Client: The target is the bacterial large ribosomal subunit protein uL30: MTSNAQSGSAARVTLEQTKSPIGRPAEQRATLKGLGLNKIGRRSSLEDTPAVRGMIAKVAHLLRIVEGA

The starting minibinder is: SNDNSPEARRARRRLIREFHKKALEWAKDFYEDQKEKGKKVTLKDIEDFINEKLRENLEYMYRRYGLGAPSEKTWKSIVKKLLEEMEKFINQ

Predicted complex (target, then binder):
């Protein structure tokens, strides 16, 4: 239960929605919303955690990971 | 054959109704987003958006039901109806 100091920021991931969830199971739209994505072309920046990566995997066909320059 | 059955025809009608409703929402979102960015948005721009970004959703919906891809005639009819609705939306 100990959590020593965490200095510095965690790594982040930037996502861009590339496709519409029309006709896909409803949980995929909910997952996009949880990732902060609601329009094609929108970007969202989140902490790169296992939970976020799990959500990305569920909707990998509807987004892309935007790499730094 | 199976694509011409009454069951297939009923399924296609239902899928097209569902697609039309949702595609109209996404076309309106596209229009409003582009306007917010200060861009002039024409019906041609909306048509390009629908063809480039939304056609694959109908294709997926058909495949999920075991149907062959929608015909070009069917797709063009859907696009025409969407653009008629968008013209009304823009001109209000």
């Amino acid at each position: 239960m100990t959590s020593n100091a965490q200095s510095g920021s965690a790594a982040r991931v930037t996502l861009e929605q590339t496709k519409s969830p029309i006709g896909r199971p409803a949980e995929q739209r909910a997952t996009l919303k949880g990732l902060g994505l609601n329009k094609i072309g929108r970007r969202s920046s989140l902490e790169d955690t296992p939970a976020v990566r799990g959500m990305i995997a569920k909707v990998a066909h509807l987004l892309r990971i935007v790499e730094g320059a | 054959s199976n694509d011409n059955s009454p069951e297939a025809r009923r399924a296609r009608r239902r899928l097209i109704r569902e697609f039309h409703k949702k595609a109209l929402e996404w076309a309106k979102d596209f229009y409003e987003d582009q306007k917010e960015k200060g861009k002039k948005v024409t019906l041609k721009d909306i048509e390009d958006f629908i063809n480039e970004k939304l056609r694959e959703n109908l294709e997926y919906m058909y495949r999920r039901y075991g149907l062959g891809a929608p015909s070009e005639k069917t797709w063009k009819s859907i696009v025409k109806k969407l653009l008629e609705e968008m013209e009304k939306f823009i001109n209000q």

Consultant: Every structure here is computed rather than measured, and every effect on binding is a prediction drawn from the modelled interface.

Client: In the first trial, does Y60D give the target a stronger partner than the starting design?

Consultant: No, a weaker one is predicted. Y60, on the binder's second helix, lies against G23 and R24 in a target loop. Aspartate forms a salt bridge with R24 but gives up that packing. The charge pair apparently cannot replace the broad surface of the ring, so the starting design remains the baseline.

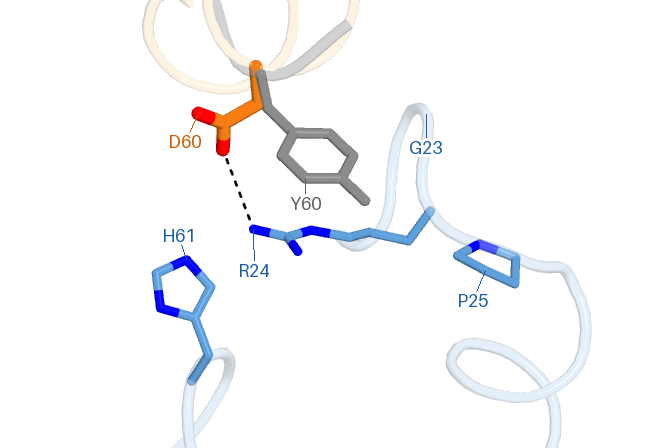
Y60D is shown beside target G23, R24, P25 and H61, with the old side chain gray, the new one orange and the target's residues blue. Here and below, any dashes link polar atoms that lie close in one sampled model; the description keeps to bonds found in a majority of the models.

Client: How does A23I alter the way the binder recognises the target?

Consultant: Predicted recognition worsens sharply. A23, on the binder's first helix, only grazes target I22, and with isoleucine there the complex has no reliable pose. A light contact need not mean spare room, and the larger, branched side chain may simply not fit.

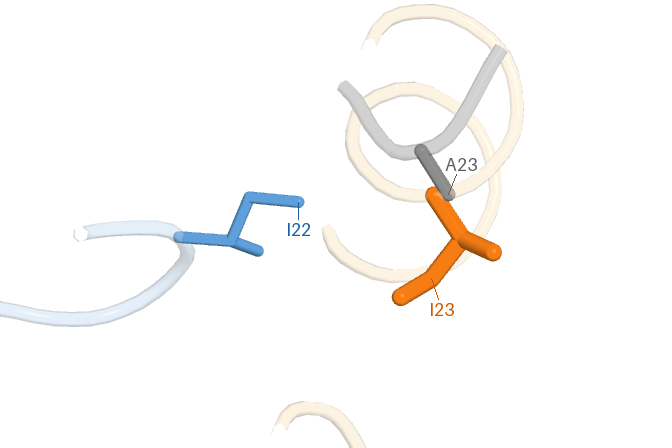
A23I is laid onto the earlier design's pose, beside target I22.

Client: Does E56Y help or hurt?

Consultant: It hurts predicted binding badly. Binder E56, on the second helix, rests against target K19. Tyrosine removes a negative charge beside that lysine and adds bulk. Either could matter, but the variant cannot be placed with confidence, so the cause stays open.

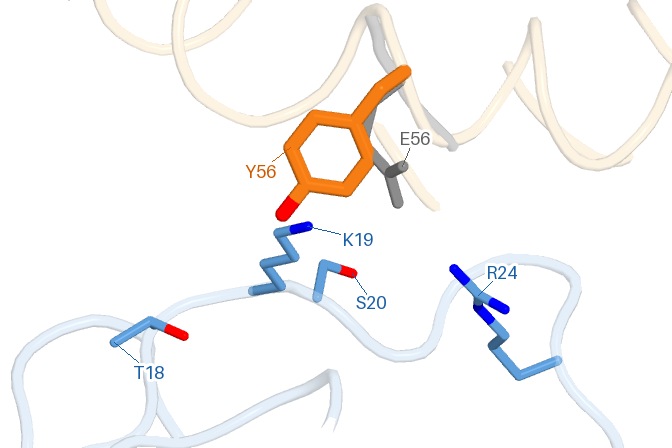
E56Y is laid onto the earlier design's pose, with target T18, K19, S20 and R24.

Client: What would you anticipate for binding with K22I+K53F?

Consultant: A steep predicted decline. In the baseline, binder K22 on the first helix touches target I22, and binder K53 on the second touches target I40. Hydrophobic replacements might seem to suit two isoleucines, yet no dependable binding arrangement emerges. Since the substitutions come together, neither can be blamed alone.

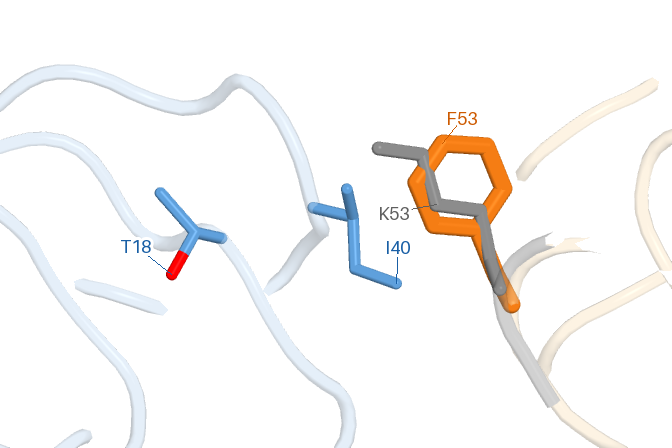
K53F is shown with target T18 and I40.

Client: Does Y60A make a stronger partner than the baseline?

Consultant: No, it is expected to make a weaker one. Alanine removes the ring that covers target G23 and R24, and the pose becomes uncertain. Taken with Y60D, this suggests that the position needs a large packing surface.

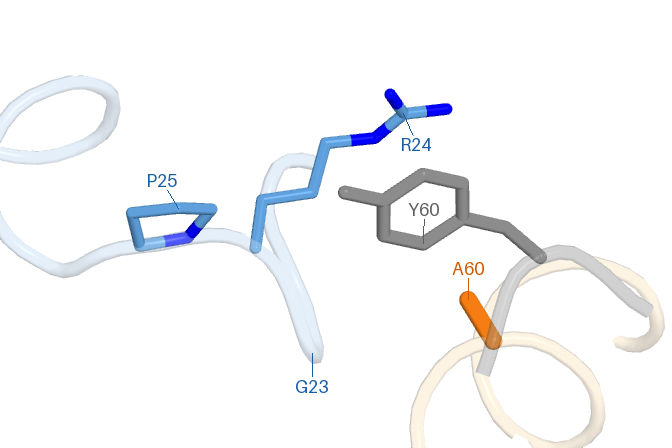
Y60A is shown with target G23, R24 and P25.

Client: How does K22Q+W26Y change recognition?

Consultant: Recognition is predicted to improve. Both positions are on the binder's first helix. Q22 keeps the lysine's contact with target I22. Y26 covers the same target residues as the tryptophan, S20, P21, I22, K39 and I40, and adds a hydrogen bond to target Q17.

Elsewhere, binder D29 settles against target K39, while binder D33 loses its salt bridge with target R42. A ring that keeps the packing and adds a polar anchor is a plausible source of the gain, but the trial does not separate the two substitutions. Both enter the baseline.

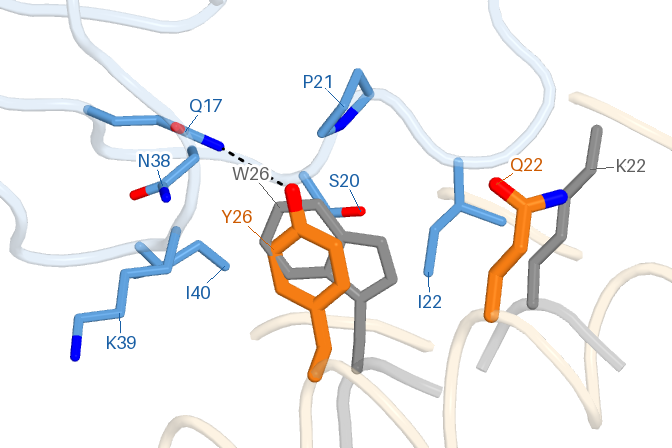
K22Q+W26Y is shown with target Q17, S20, P21, I22, N38, K39 and I40.

Client: Does D29G help or hurt?

Consultant: It helps greatly in the prediction. Binder D29, on the first helix, presses against target K39, whereas glycine hardly reaches it. The gains appear elsewhere: binder E25 forms a salt bridge with target R29, binder Y26 extends its packing to target N38, and binder D33 regains its bridge with target R42.

Glycine usually costs a helix some stability, and an acid near a lysine looks attractive. Here, though, removing the side chain may let the helix seat better along the target. D29G is carried forward.

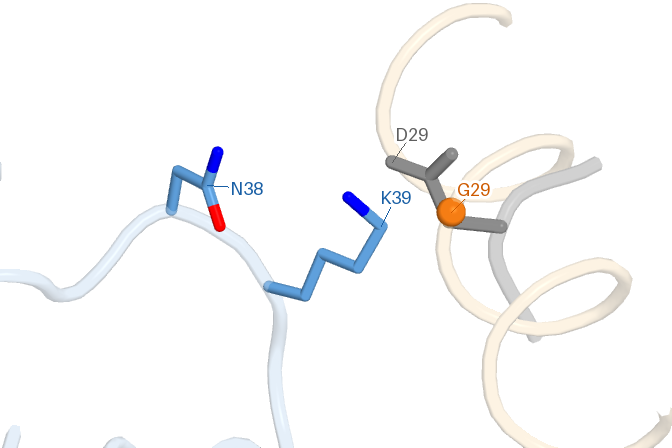
D29G is shown with target N38 and K39.

Client: What outcome would you expect from Y26V?

Consultant: A decline in modelled binding. Binder Y26 spans two target loops, S20 to I22 and N38 to I40, and hydrogen-bonds to target Q17. Valine keeps only the I22 contact, probably because it is too short to span the site. Binder E56 gains a contact with target K19, but the bridge from binder E25 to target R29 goes.

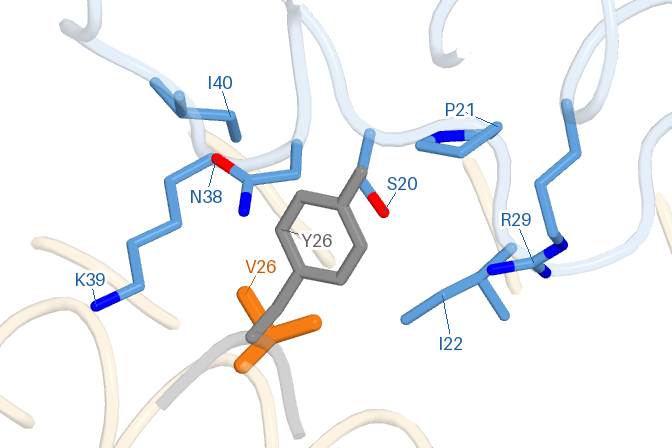
Y26V is shown with target S20, P21, I22, R29, N38, K39 and I40.

Client: Does the target get a stronger partner with I78V?

Consultant: No, a roughly equivalent one is predicted. This position is on the binder's third helix, and neither side chain makes lasting contact with the target. Trimming one methyl group there seems to matter little, and the baseline keeps I78.

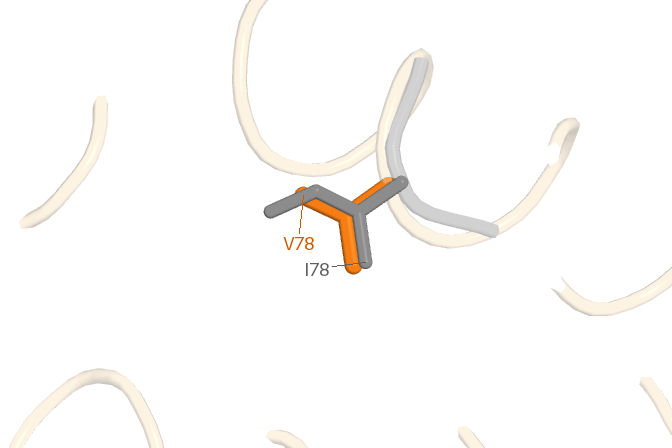
I78V is shown with no target residue close enough to be drawn.

Client: What does F19I do to recognition?

Consultant: Computed recognition becomes much worse. Binder F19, on the first helix, leans on target I22, and so does the isoleucine that replaces it. The one contact lost is between binder Y26 and target N38. The flat ring may help set the angle of the helix, but the contacts do not fully explain so large a drop.

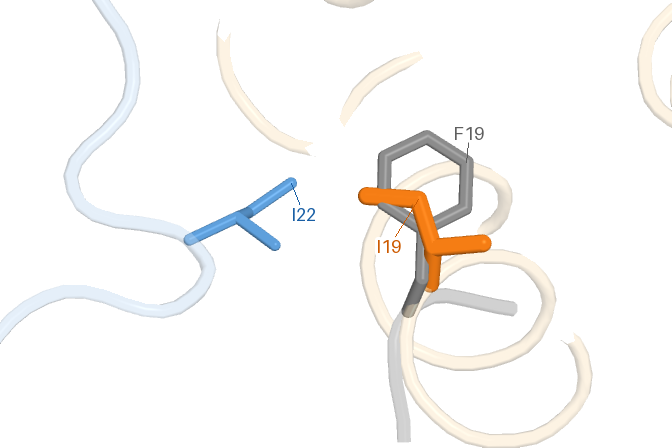
F19I is shown with target I22.

Client: Does K53E help or hurt?

Consultant: It hurts, by prediction. Binder K53 now only brushes target T18 and I40. Glutamate makes fuller contact with I40, but a salt bridge between binder E36 and target R42 disappears. That loss may outweigh the new contact, and a carboxylate is a poor match for an isoleucine side chain.

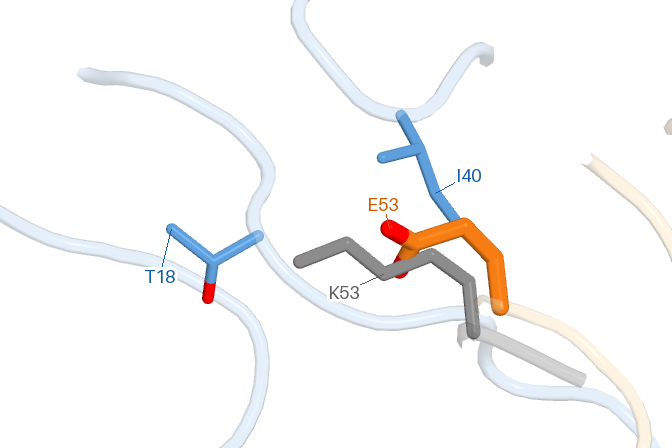
K53E is shown with target T18 and I40.

Client: What would you anticipate from Y26T+L54A?

Consultant: A large predicted decline, with no trustworthy pose. Threonine lacks the reach of binder Y26 across the two target loops. Alanine shortens binder L54, a second-helix residue that lightly touches target S20, I22 and I40. Y26V suggests that losing the ring contributes, while the share due to L54A is unknown.

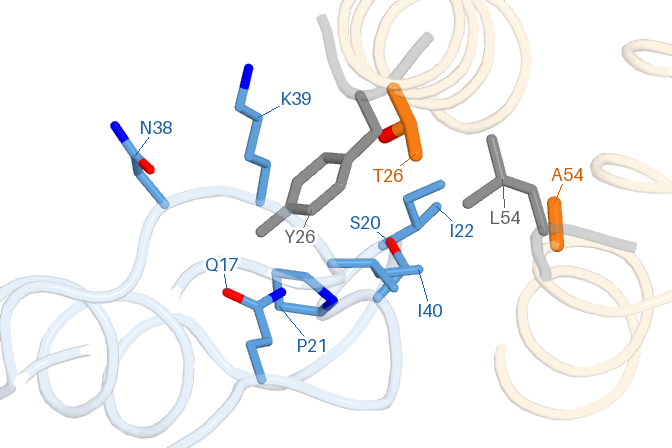
Y26T+L54A is shown with target Q17, S20, P21, I22, N38, K39 and I40.

Client: On the present baseline, does E56Y give the target a stronger partner?

Consultant: No, the modelled partner is weaker. Binder E56 scarcely meets target K19 here, while tyrosine lies against it and hydrogen-bonds to the backbone of target S20. However, binder E25 loses its salt bridge with target R29, so the local gain may come at the expense of the overall fit. Tyrosine is disfavored here on both baselines.

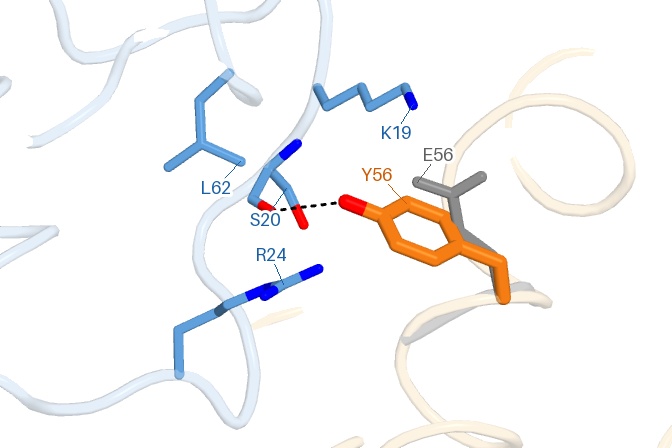
E56Y is shown with target K19, S20, R24 and L62.

Client: How does Q22R+Y26R alter recognition?

Consultant: It is predicted to worsen severely. In the baseline, binder Q22 touches target I22 and hydrogen-bonds to target R29, while binder Y26 spans the two loops. With the arginines, no convincing complex forms. Two long, positive side chains may be unwelcome near target R29 and K39, though their separate effects cannot be told apart.

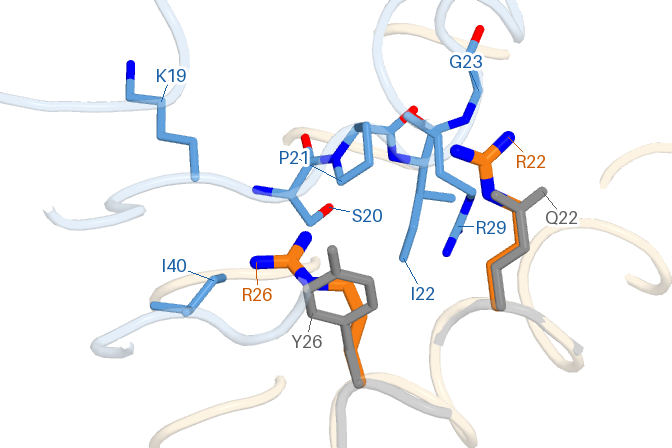
Q22R+Y26R is laid onto the earlier design's pose, with target K19, S20, P21, I22, G23, R29 and I40.

Client: Does Q22A+G29D help or hurt?

Consultant: It hurts computed binding a great deal. Binder A22 still touches target I22 but cannot make the glutamine's hydrogen bond to target R29. The restored binder D29 again presses on target K39, and binder E56 picks up target K19.

Three other contacts vanish: binder F19 with target I22, binder E25 with target R29, and binder Y26 with target N38. The last two arrived with D29G, which suggests that the aspartate unseats the helix again, although Q22A may add to the damage.

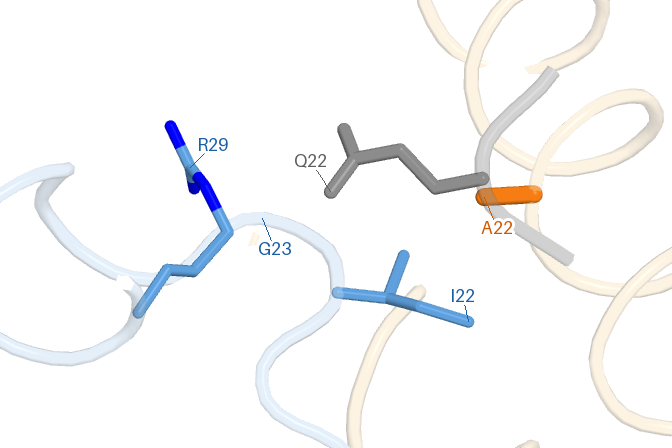
Q22A is shown with target I22, G23 and R29.

Client: What outcome would you expect from N57L?

Consultant: A sharp fall in predicted binding. Binder N57, on the second helix, hydrogen-bonds to the backbone of target S20 and I22 and also nestles against I22. Leucine is similar in size, but its side chain cannot form those bonds, and the variant finds no reliable pose. The exposed loop backbone probably needs a polar partner.

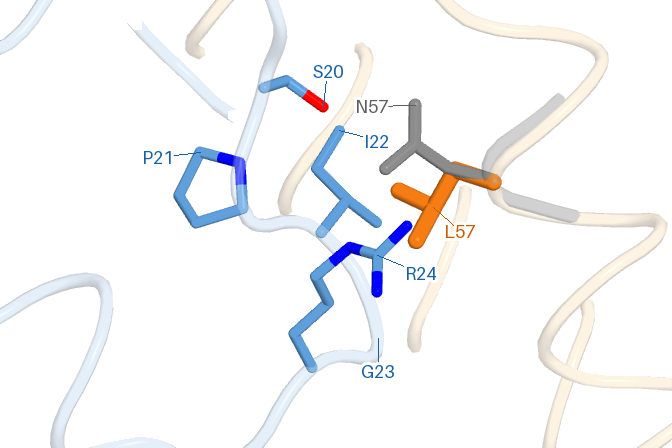
N57L is laid onto the earlier design's pose, with target S20, P21, I22, G23 and R24.

Client: Does D33L make a stronger partner than the baseline?

Consultant: Yes, a stronger one is predicted. Binder D33, on the first helix, forms a salt bridge with target R42. Leucine trades it for packing against target G41 and R42. Glycine leaves its backbone accessible and arginine has a long hydrocarbon stem, so this patch plausibly suits a nonpolar side chain. D33L joins the baseline.

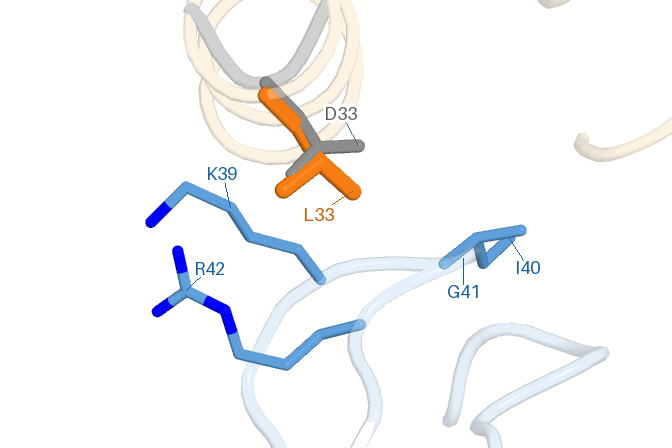
D33L is shown with target K39, I40, G41 and R42.

Client: How does F49I+Y60E affect recognition?

Consultant: Modelled recognition is far worse, and the binder's placement becomes uncertain. Two rings leave the second helix: F49, which meets target I40, and Y60, which covers target G23 and R24. The result agrees with the other Y60 substitutions, but it does not isolate the effect of F49I.

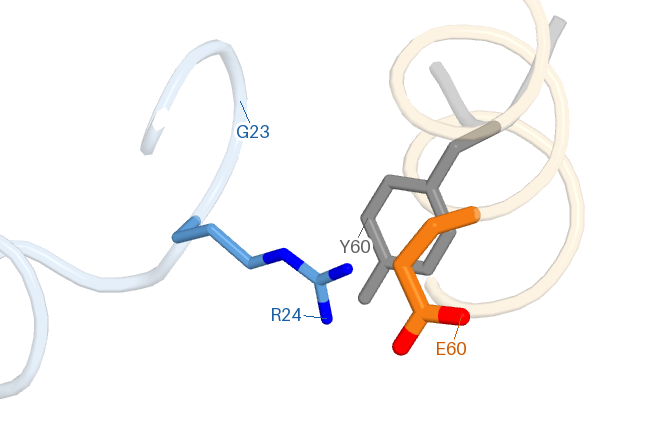
Y60E is shown with target G23 and R24.

Client: Does Y26I help or hurt?

Consultant: It is predicted to hurt badly. Like valine, isoleucine touches only target I22, giving up the hydrogen bond to Q17 and the packing on S20, P21, N38, K39 and I40. Hydrophobic character alone appears insufficient without the reach of a ring.

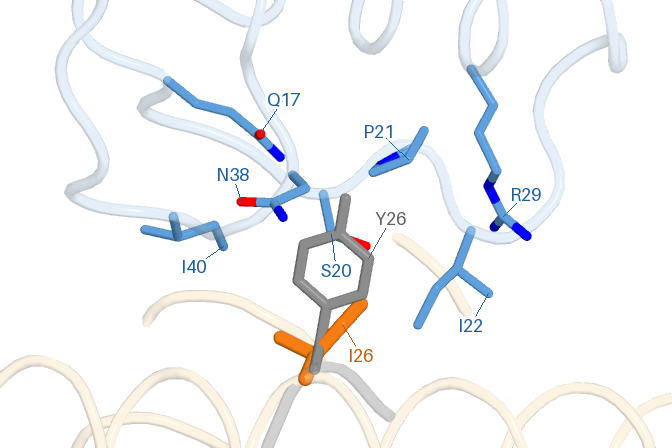
Y26I is shown with target Q17, S20, P21, I22, R29, N38 and I40.

Client: Which design is best overall?

Consultant: The one carrying K22Q+W26Y+D29G+D33L. It has a confidently modelled interface and is predicted to bind far better than the start. Its sequence is: SNDNSPEARRARRRLIREFHKQALEYAKGFYELQKEKGKKVTLKDIEDFINEKLRENLEYMYRRYGLGAPSEKTWKSIVKKLLEEMEKFINQ

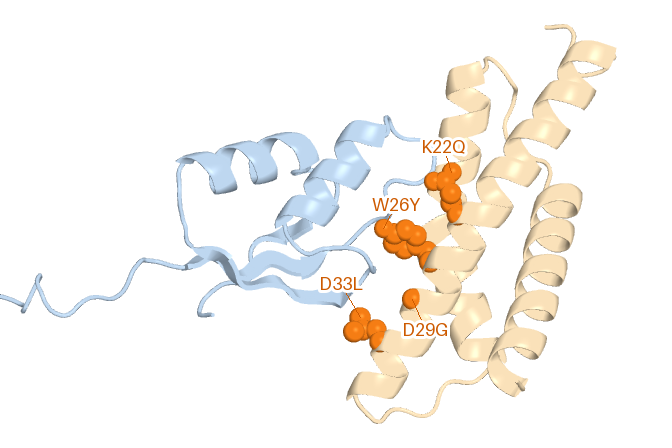
The whole final complex is shown with the target pale blue, the binder pale orange and the side chains that differ from the start as orange spheres.

Client: What does this target want from a binder?

Consultant: The predictions favor two helices that grip the target loops around I22 and I40. On the binder's first helix, they favor an aromatic ring at 26, with tyrosine spanning both loops and bonding to target Q17. Binder F19 and Q22 flank target I22, and the glutamine also bonds to target R29. Small residues do best at binder positions 23 and 29, alanine and glycine respectively. Leucine at 33 covers target G41 and R42, while binder E36 supplies the salt bridge to that arginine.

On the binder's second helix, the predictions favor the amide of N57 for the target's loop backbone and the ring of Y60 over target G23 and R24. Binder F49 and M61 add packing on target I40 and G23, though neither is changed on its own.

They disfavor replacing the binder's rings at 19, 26 or 60 with nonaromatic side chains, adding bulk at 23 or 56, placing an acid at 29 or 53, and making 57 nonpolar. A new local contact can accompany weaker predicted binding, so each substitution is best judged by what happens across the whole interface.